The surface this nanobody covers is a patch of loops and strands, part hydrophobic and part polar, on a leucine-rich repeat protein from an unclassified Apibacter. All structures and binding effects here are computed, and none comes from an experiment.

Target sequence, possibly a single domain: TPFNGNVILPPNLKEIPNLMFSQFTGSVTLPAALETIEHKAFLLAKIDKLDFSSTPNLNTIKDRAFEALEITSNNNTLDFSKNLKLTSFIPN

Starting nanobody: QVQLVESGGGLVRTGGSLRLSCAASGSISSEHIMKWYRQAPGLQREWIATINSDGIVVYASSVEGRFTGSRENEETVYLYLNNLEPEDTAVYYCEVLDGDTERPYWGQGTQVTVSS

Computed backbone of the complex, before any changes:
């Protein structure tokens, strides 16, 4: 049975661990201090929106982090235009 | 083929403490993540904590500072529940998500009851 919820991650958390939101359904408020999104962190998740404009320190997105992710909002896209420190990202 | 058993629940007074454990048996990937949830009667299941394979723990804000997660080994994690309040009364569940098969496994839950 899929997990449902509204998760507000601690604002000082620098890392979303591997598999953390795999198969999660709901909403996630990302930490302002976020630096790394680990392997498969959002695998098969169904998220209403992910706002990366509030995570300026994000610098690393590991493989398969967004594999099969469904964004249920109107734009269905991830926007990294404000993530100027992003140095390691392999989109698939 | 993976079985999870939670234990350590019980009846405790407000302000008390418990240690919950979750033990996995069977074949699980060395890359896996273990999560604690709770569910009070009539409410949706609430995520409490996530413990990755390296022992890094992330907590829900509702329990941060009162609950501590730890990993003993690849198969066993603990959740230390401190300063318990009646609102913490719930069945506590463990989930393991296997990184290779991407399949979740759930335990049967352990009841925690906090009396005033």
């Amino acid at each position: 049975t899929p997990f449902n919820g509204n998760v507000i991650l601690p604002p000082n958390l620098k890392e979303i661990p591997n598999l953390m939101f795999s198969q999660f359904t709901g909403s996630v408020t990302l930490p302002a201090a976020l630096e790394t999104i680990e392997h498969k962190a959002f695998l098969l998740a169904k998220i209403d929106k992910l706002d990366f404009s509030s995570t300026p320190n994000l610098n690393t997105i590991k493989d398969r982090a967004f594999e099969a992710l469904e964004i249920t909002s109107n734009n269905n896209t991830l926007d990294f235009s404000k993530n100027l420190k992003l140095t390691s990202f392999i989109p698939n | 083929q993976v079985q999870l058993v939670e234990s350590g629940g019980g009846l405790v007074r407000t302000g008390g403490s418990l240690r919950l454990s979750c033990a996995a048996s069977g074949s699980i990937s060395s890359e896996h993540i273990m999560k604690w949830y709770r569910q009070a009667p009539g409410l949706q299941r609430e995520w409490i904590a996530t413990i990755n394979s390296d022992g890094i723990v992330v907590y829900a804000s509702s329990v941060e500072g009162r609950f501590t997660g730890s990993r003993e080994n690849e198969e066993t994690v603990y959740l230390y529940l401190n300063n318990l309040e009646p609102e913490d009364t719930a069945v506590y569940y463990c989930e393991v998500l296997d990184g290779d098969t991407e399949r979740p496994y759930w335990g049967q839950g352990t009841q925690v009851t906090v009396s005033s």

Residues are numbered sequentially along each chain, without an antibody numbering scheme. Every edit is in the binder, and each mutant is built on and compared with the current lead, initially the starting nanobody.

What does Asn52Tyr do in CDR2?

Prediction: The mutant is predicted to bind more weakly. Asn52 rests against the target's Pro17, but with tyrosine the complex cannot be modelled reliably. The ring may be too large for this spot.

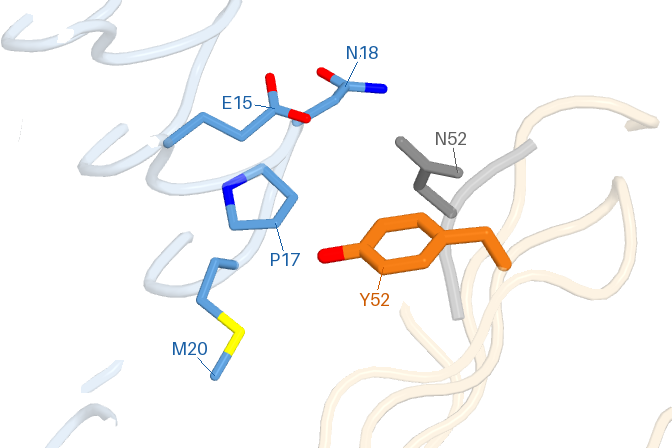
Asn52Tyr near target Glu15, Pro17, Asn18 and Met20, with the old side chain gray, the new one orange and target residues blue. Throughout, dashed lines are the polar contacts of just the one model drawn; the text follows the consensus of the predictions, so the two can differ.

How does Ile56Tyr + Glu102Gln, in CDR2 and CDR3, fare?

Prediction: Predicted affinity increases greatly, and this mutant becomes the current lead. Ile56 only grazes the target's Glu15, whereas tyrosine lies against its hydrophobic Leu13, Pro17 and Met20. Glu102 forms salt bridges with target Lys40 and Arg64. Glutamine gives these up, keeps the backbone hydrogen bond to Gln23 and the contact with Leu43, and adds hydrogen bonds to Ser22 and Gln23 and packing against Leu44. A neutral amide, able to donate and accept hydrogen bonds, plausibly suits these neighbors, though this pair cannot apportion the gain.

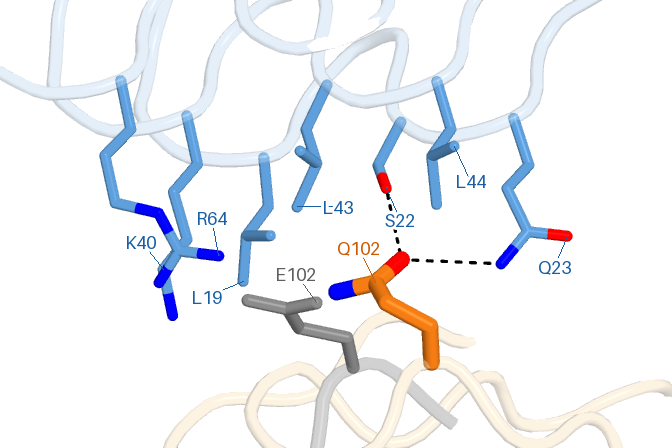
Glu102Gln with target Ser22, Gln23, Lys40, Leu43, Leu44 and Arg64.

What follows from Gln102Phe in CDR3?

Prediction: This edit is predicted to diminish binding sharply. No dependable pose emerges. Phenylalanine might suit the target's Leu43 and Leu44, but its side chain cannot replace glutamine's hydrogen bonds to Ser22 and Gln23, a likely cost.

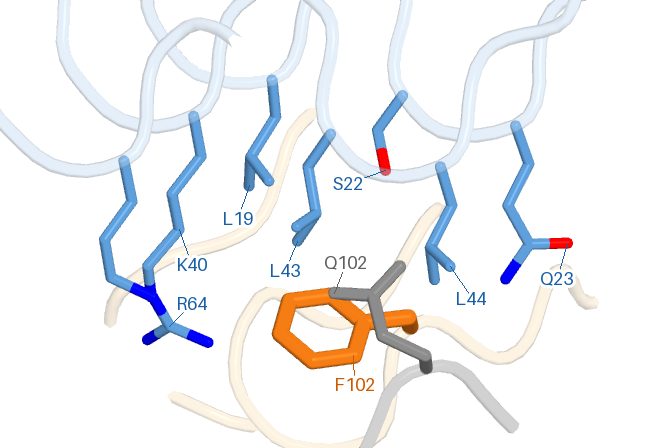
Gln102Phe beside target Ser22, Gln23, Leu43 and Leu44.

What about Ile33Lys + Glu95Tyr, in CDR1 and CDR3?

Prediction: The mutant is predicted to bind far more weakly. Ile33 touches the target's Leu19, Glu95 has no consistent partner on the target, and the mutant's placement is uncertain. A charge beside leucine could be unfavorable, but either edit may be responsible.

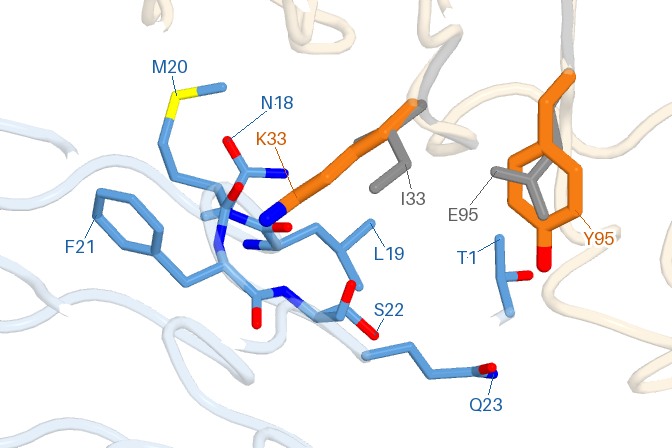
Ile33Lys + Glu95Tyr laid onto the earlier design's pose, near target residues Asn18 through Gln23.

How does Ile33Leu in CDR1 compare?

Prediction: The edit is predicted to boost binding and joins the current lead. Both isomers contact the target's Leu19. Nearby, binder Glu31 gains a hydrogen bond to target Asn18 while binder Asn52 loses its bond to that residue's backbone, and framework Ser61 settles against target Asn6. Moving the side chain's branch outward may let the surroundings fit better.

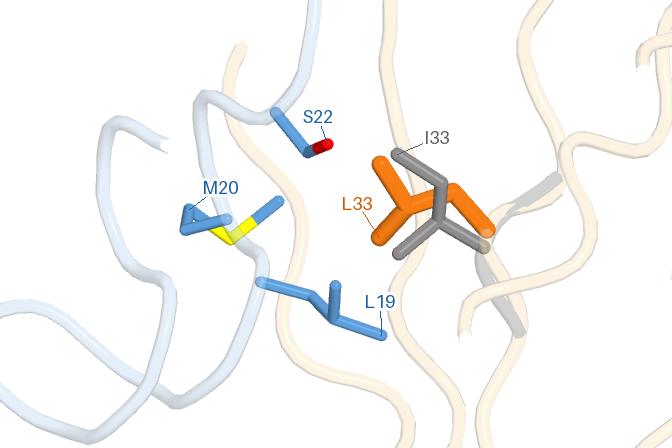
Ile33Leu with target Leu19, Met20 and Ser22.

What is the effect of Tyr59Asp + Leu97Ile, in CDR2 and CDR3?

Prediction: Predicted affinity decreases steeply. Tyr59 skims the target's Asn6 and Val7, while aspartate makes no lasting contact. Leu97 lies against target Ser22 and Gln23, but isoleucine keeps only Gln23. Binder Ser61 also loses its hydrogen bonds to target Asn6, so Tyr59 may help support that edge of the interface.

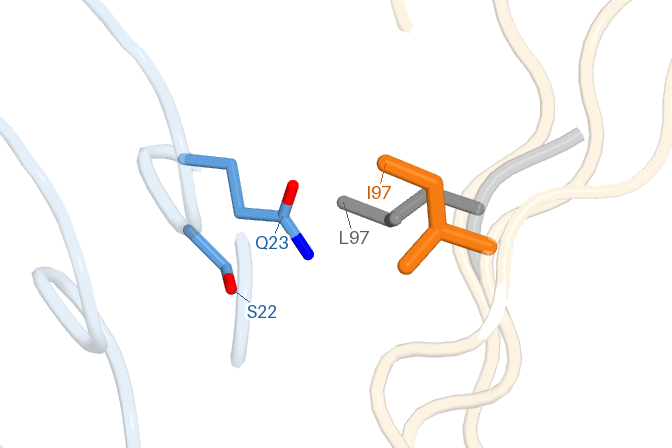
Leu97Ile with target Ser22 and Gln23.

What happens with Leu33Phe + Tyr56Lys, in CDR1 and CDR2?

Prediction: Much weaker binding is predicted. Leu33 meets the target's Leu19 and Tyr56 covers its Leu13, Pro17 and Met20, but the mutant yields no trustworthy pose. Phenylalanine could crowd the first site, or lysine could mismatch the hydrophobic second one.

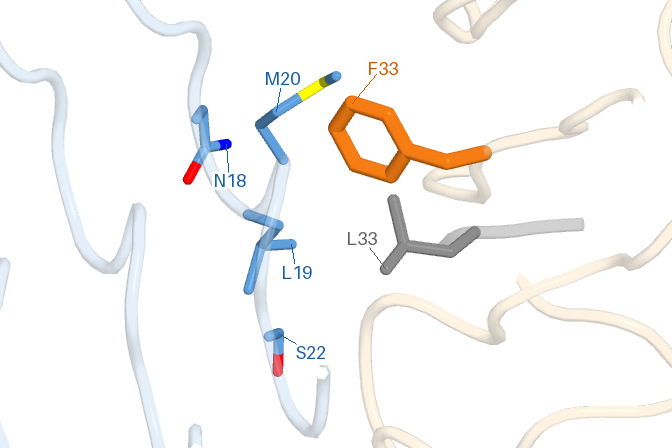
Leu33Phe among target Asn18, Leu19, Met20 and Ser22.

What does Pro104Asn do in CDR3?

Prediction: This mutant is predicted to bind more tightly and takes over as the current lead. Proline has no stable contact with the target, whereas asparagine hydrogen-bonds to its Gln23. The new amide probably helps by giving another partner to a residue that binder Gln102 already holds.

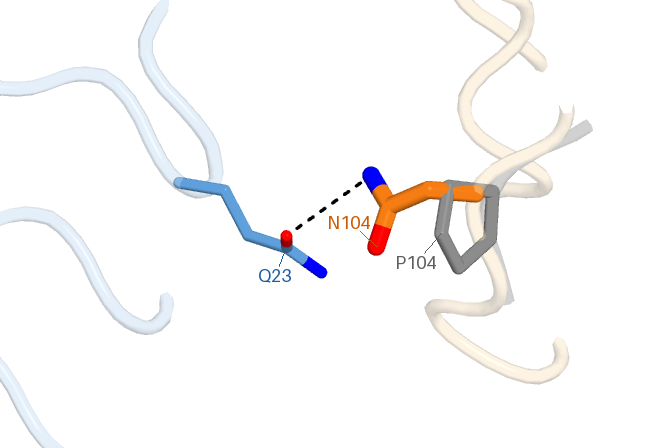
Pro104Asn beside target Gln23.

How does Asn52Val + Leu97Ile, in CDR2 and CDR3, turn out?

Prediction: The pair is predicted to diminish binding greatly. In the current lead Asn52 contacts the target's Met20; valine meets Pro17 instead. Isoleucine merely brushes target Leu19 and Ser22, giving up leucine's fit against Ser22 and Gln23. The binder shifts, and its Lys35 hydrogen bond moves from the target backbone at Ser22 to Met20. Both new side chains branch close to the backbone, which may suit these sites poorly.

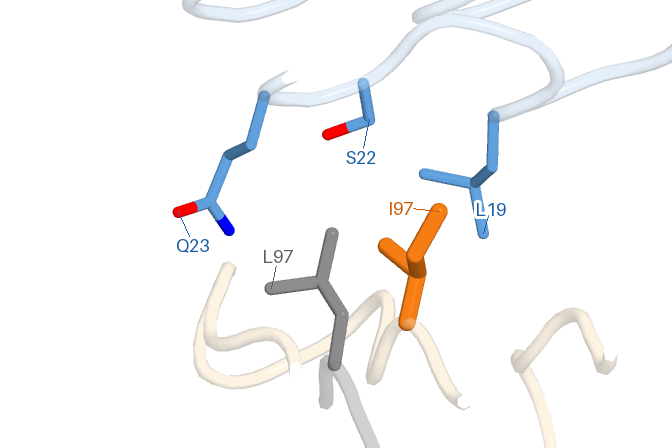
Leu97Ile near target Leu19, Ser22 and Gln23.

What comes of Thr50Leu in CDR2?

Prediction: There is a large decrease in predicted affinity. Leucine keeps threonine's contact with the target's Met20 and also reaches Phe3. However, binder Lys35 loses its hydrogen bond to target Ser22, and binder Trp47 and Val58 lose target Phe24 and Phe21, respectively. The added bulk seems to gain local contact at its neighbors' expense.

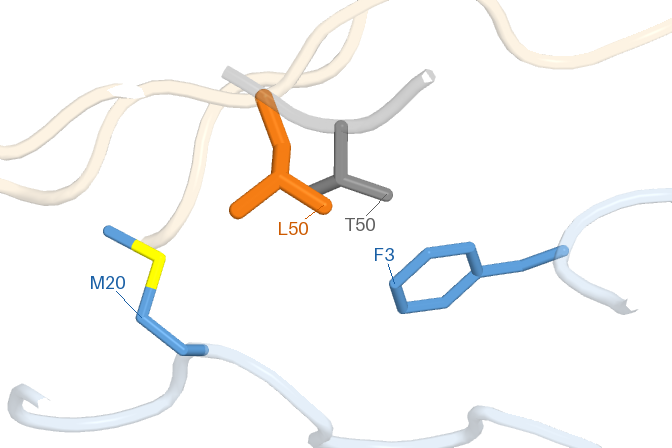
Thr50Leu with target Phe3 and Met20.

What about Tyr56Ile + Asn104Pro, in CDR2 and CDR3?

Prediction: Restoring these starting residues is predicted to diminish binding substantially. Tyr56 touches the target's Leu13, while isoleucine sits against Pro17 and Met20. Proline forfeits the hydrogen bond to target Gln23, consistent with the earlier benefit of asparagine, and binder Ser61 loses a hydrogen bond to target Asn6.

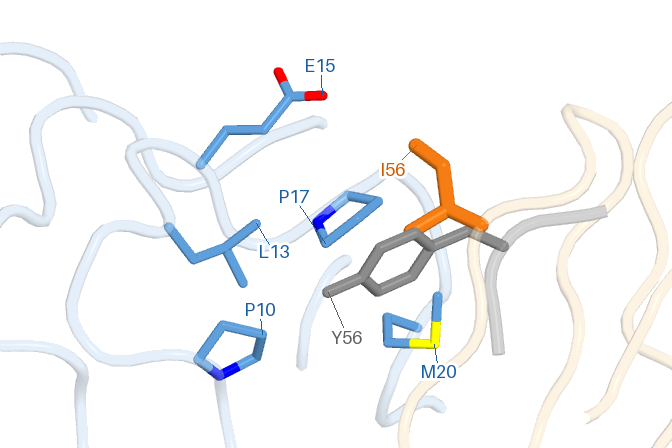
Tyr56Ile near target Leu13, Pro17 and Met20.

What does Leu97Ile in CDR3 do alone?

Prediction: Predicted affinity decreases. Isoleucine again keeps the target's Gln23 but loses Ser22, and binder Leu33 trades target Met20 for Ser22. The isomers are similarly hydrophobic, so shape is the likely cause. The loss is smaller than in either pair containing this edit, suggesting that Tyr59Asp and Asn52Val carry costs too.

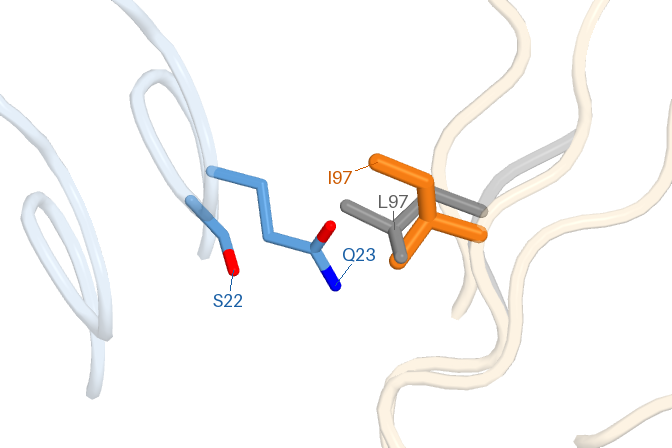
Leu97Ile against target Ser22 and Gln23.

How does Tyr56Lys + Gln102Glu, in CDR2 and CDR3, compare?

Prediction: The mutant is predicted to bind much more weakly. Lys56 exchanges tyrosine's contact with the target's Leu13 for a salt bridge to Glu15. Glu102 pairs with target Arg64 and retains Leu43 and the backbone bond to Gln23, but loses Leu44 and glutamine's other hydrogen bonds to Ser22 and Gln23. The pose also moves. Charge pairs, often weak when exposed to water, apparently cannot repay these losses.

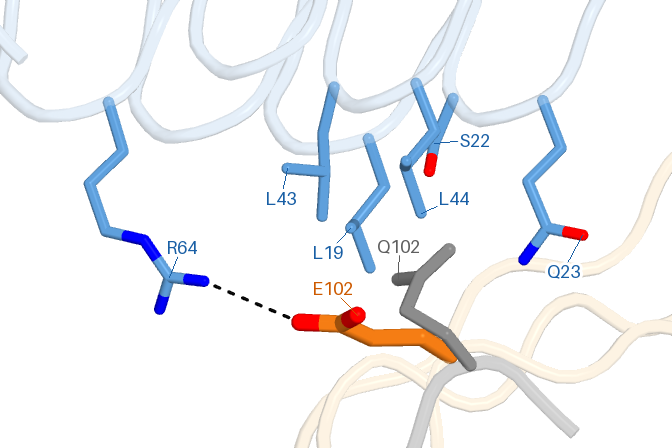
Gln102Glu with target Ser22, Gln23, Leu43, Leu44 and Arg64.

What is the effect of Asn52Ser in CDR2?

Prediction: A steep decrease in affinity is predicted. Asparagine rests on the target's Met20, while the shorter serine scarcely reaches Met20 or Pro17. Binder Lys35, Trp47 and Val58 lose target Ser22, Phe24 and Phe21, respectively. With tyrosine and valine also in weaker mutants, this site seems to call for asparagine's particular size and polarity.

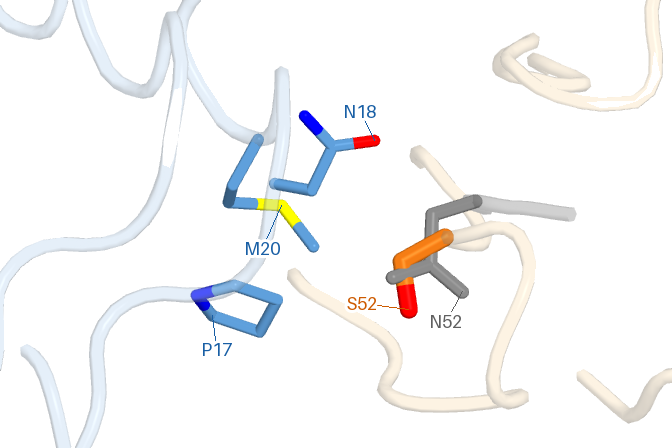
Asn52Ser near target Pro17, Asn18 and Met20.

What follows from Glu31Val in CDR1?

Prediction: Predicted affinity decreases markedly. Glutamate hydrogen-bonds to the target's Asn18 and forms a salt bridge with Lys40. Valine can do neither and leans on Leu19 instead, while binder Gln102 loses a hydrogen bond to target Gln23. Hydrophobic contact appears a poor substitute for these polar links.

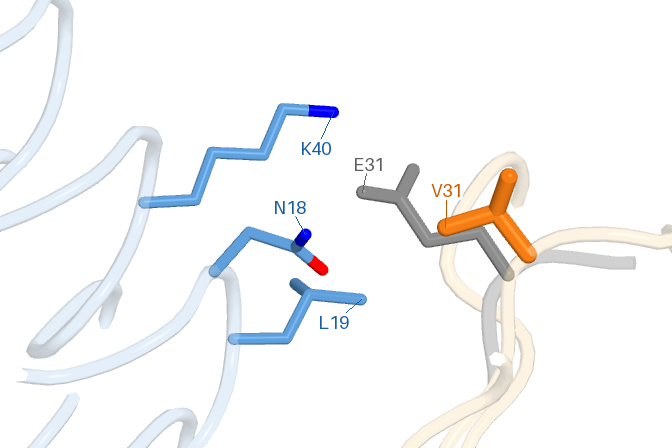
Glu31Val with target Asn18, Leu19 and Lys40.

What happens with Gln102Tyr in CDR3?

Prediction: Binding is predicted to be far weaker. Tyrosine preserves contact with the target's Leu43 and Leu44 and the backbone bond to Gln23, and adds a hydrogen bond to Arg64. Like phenylalanine, though, it does not reproduce the amide's bonds to Ser22 and Gln23, which appear to matter more.

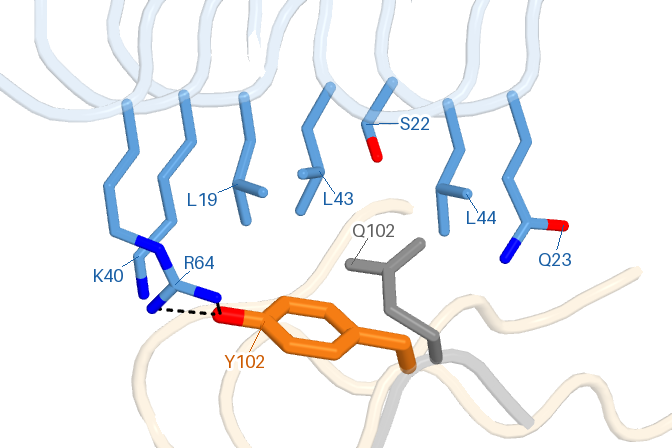
Gln102Tyr among target Ser22, Gln23, Leu43, Leu44 and Arg64.

What does Tyr56Ile in CDR2 do alone?

Prediction: The edit is predicted to diminish binding. Isoleucine contacts the target's Pro17 and Met20, and binder Val58 picks up target Leu9, but position 56 no longer reaches Leu13. Tyrosine therefore helps in its own right, probably through the length and breadth of its ring.

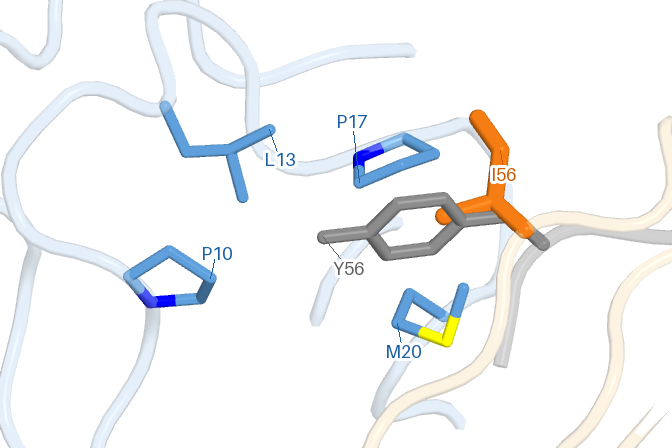
Tyr56Ile with target Pro10, Leu13, Pro17 and Met20.

How does Glu31Asp + Tyr56Ile, in CDR1 and CDR2, fare?

Prediction: This mutant is predicted to bind far more weakly. Isoleucine again swaps the target's Leu13 for Pro17 and Met20, while aspartate keeps glutamate's links to Asn18 and Lys40. The loss exceeds that of Tyr56Ile alone, hinting that the shorter acid has a cost, though the contacts do not explain it.

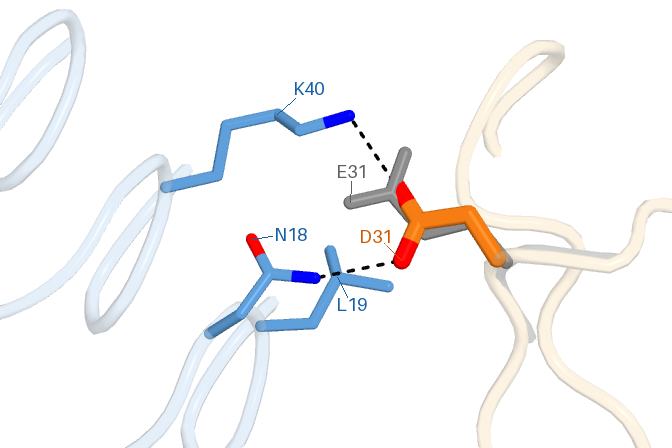
Glu31Asp with target Asn18, Leu19 and Lys40.

The best design overall carries Ile33Leu + Ile56Tyr + Glu102Gln + Pro104Asn. It has a confidently modelled interface and is predicted to bind far more tightly than the starting nanobody.

Final nanobody: QVQLVESGGGLVRTGGSLRLSCAASGSISSEHLMKWYRQAPGLQREWIATINSDGYVVYASSVEGRFTGSRENEETVYLYLNNLEPEDTAVYYCEVLDGDTQRNYWGQGTQVTVSS

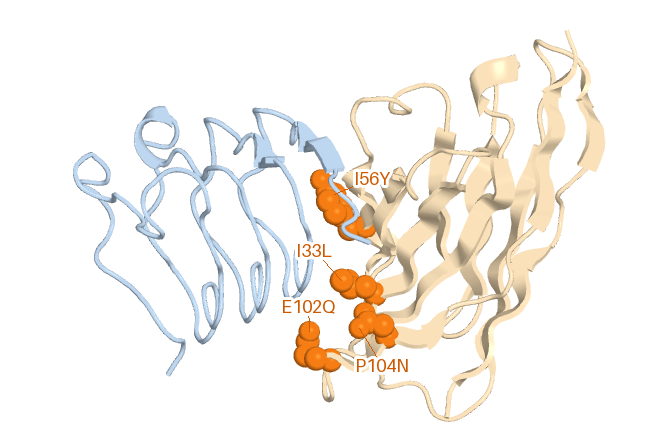
The whole final complex, with the target pale blue, the binder pale orange and side chains that differ from the start as orange spheres.

For this target, the predictions favor a close fit around its loop from Asn18 to Phe24. On the polar side, they favor binder amides, Gln102 for target Ser22 and Gln23 and Asn104 for Gln23, along with the long acid Glu31 for target Asn18 and Lys40. For packing, they favor binder Leu33 on target Leu19 and Met20, Tyr56 on Leu13, Leu97 on Ser22 and Gln23, and the modestly sized Thr50 and Asn52 on Met20.

The modelled interface also rests on positions never edited. Binder Lys35 bonds to the backbone of target Ser22, Ser61 bonds to Asn6, Trp47 meets Val7 and Phe24, Val58 meets Met20 and Phe21, and Tyr37, Arg45 and Trp106 gather around Phe3.

The predictions argue against aromatic rings at binder position 102, extra bulk at 50, a much larger or smaller residue at 52, valine at 31 and isoleucine at 97. They also discourage accepting a new salt bridge or hydrophobic contact when it displaces the existing hydrogen bonds to the target's Ser22 and Gln23.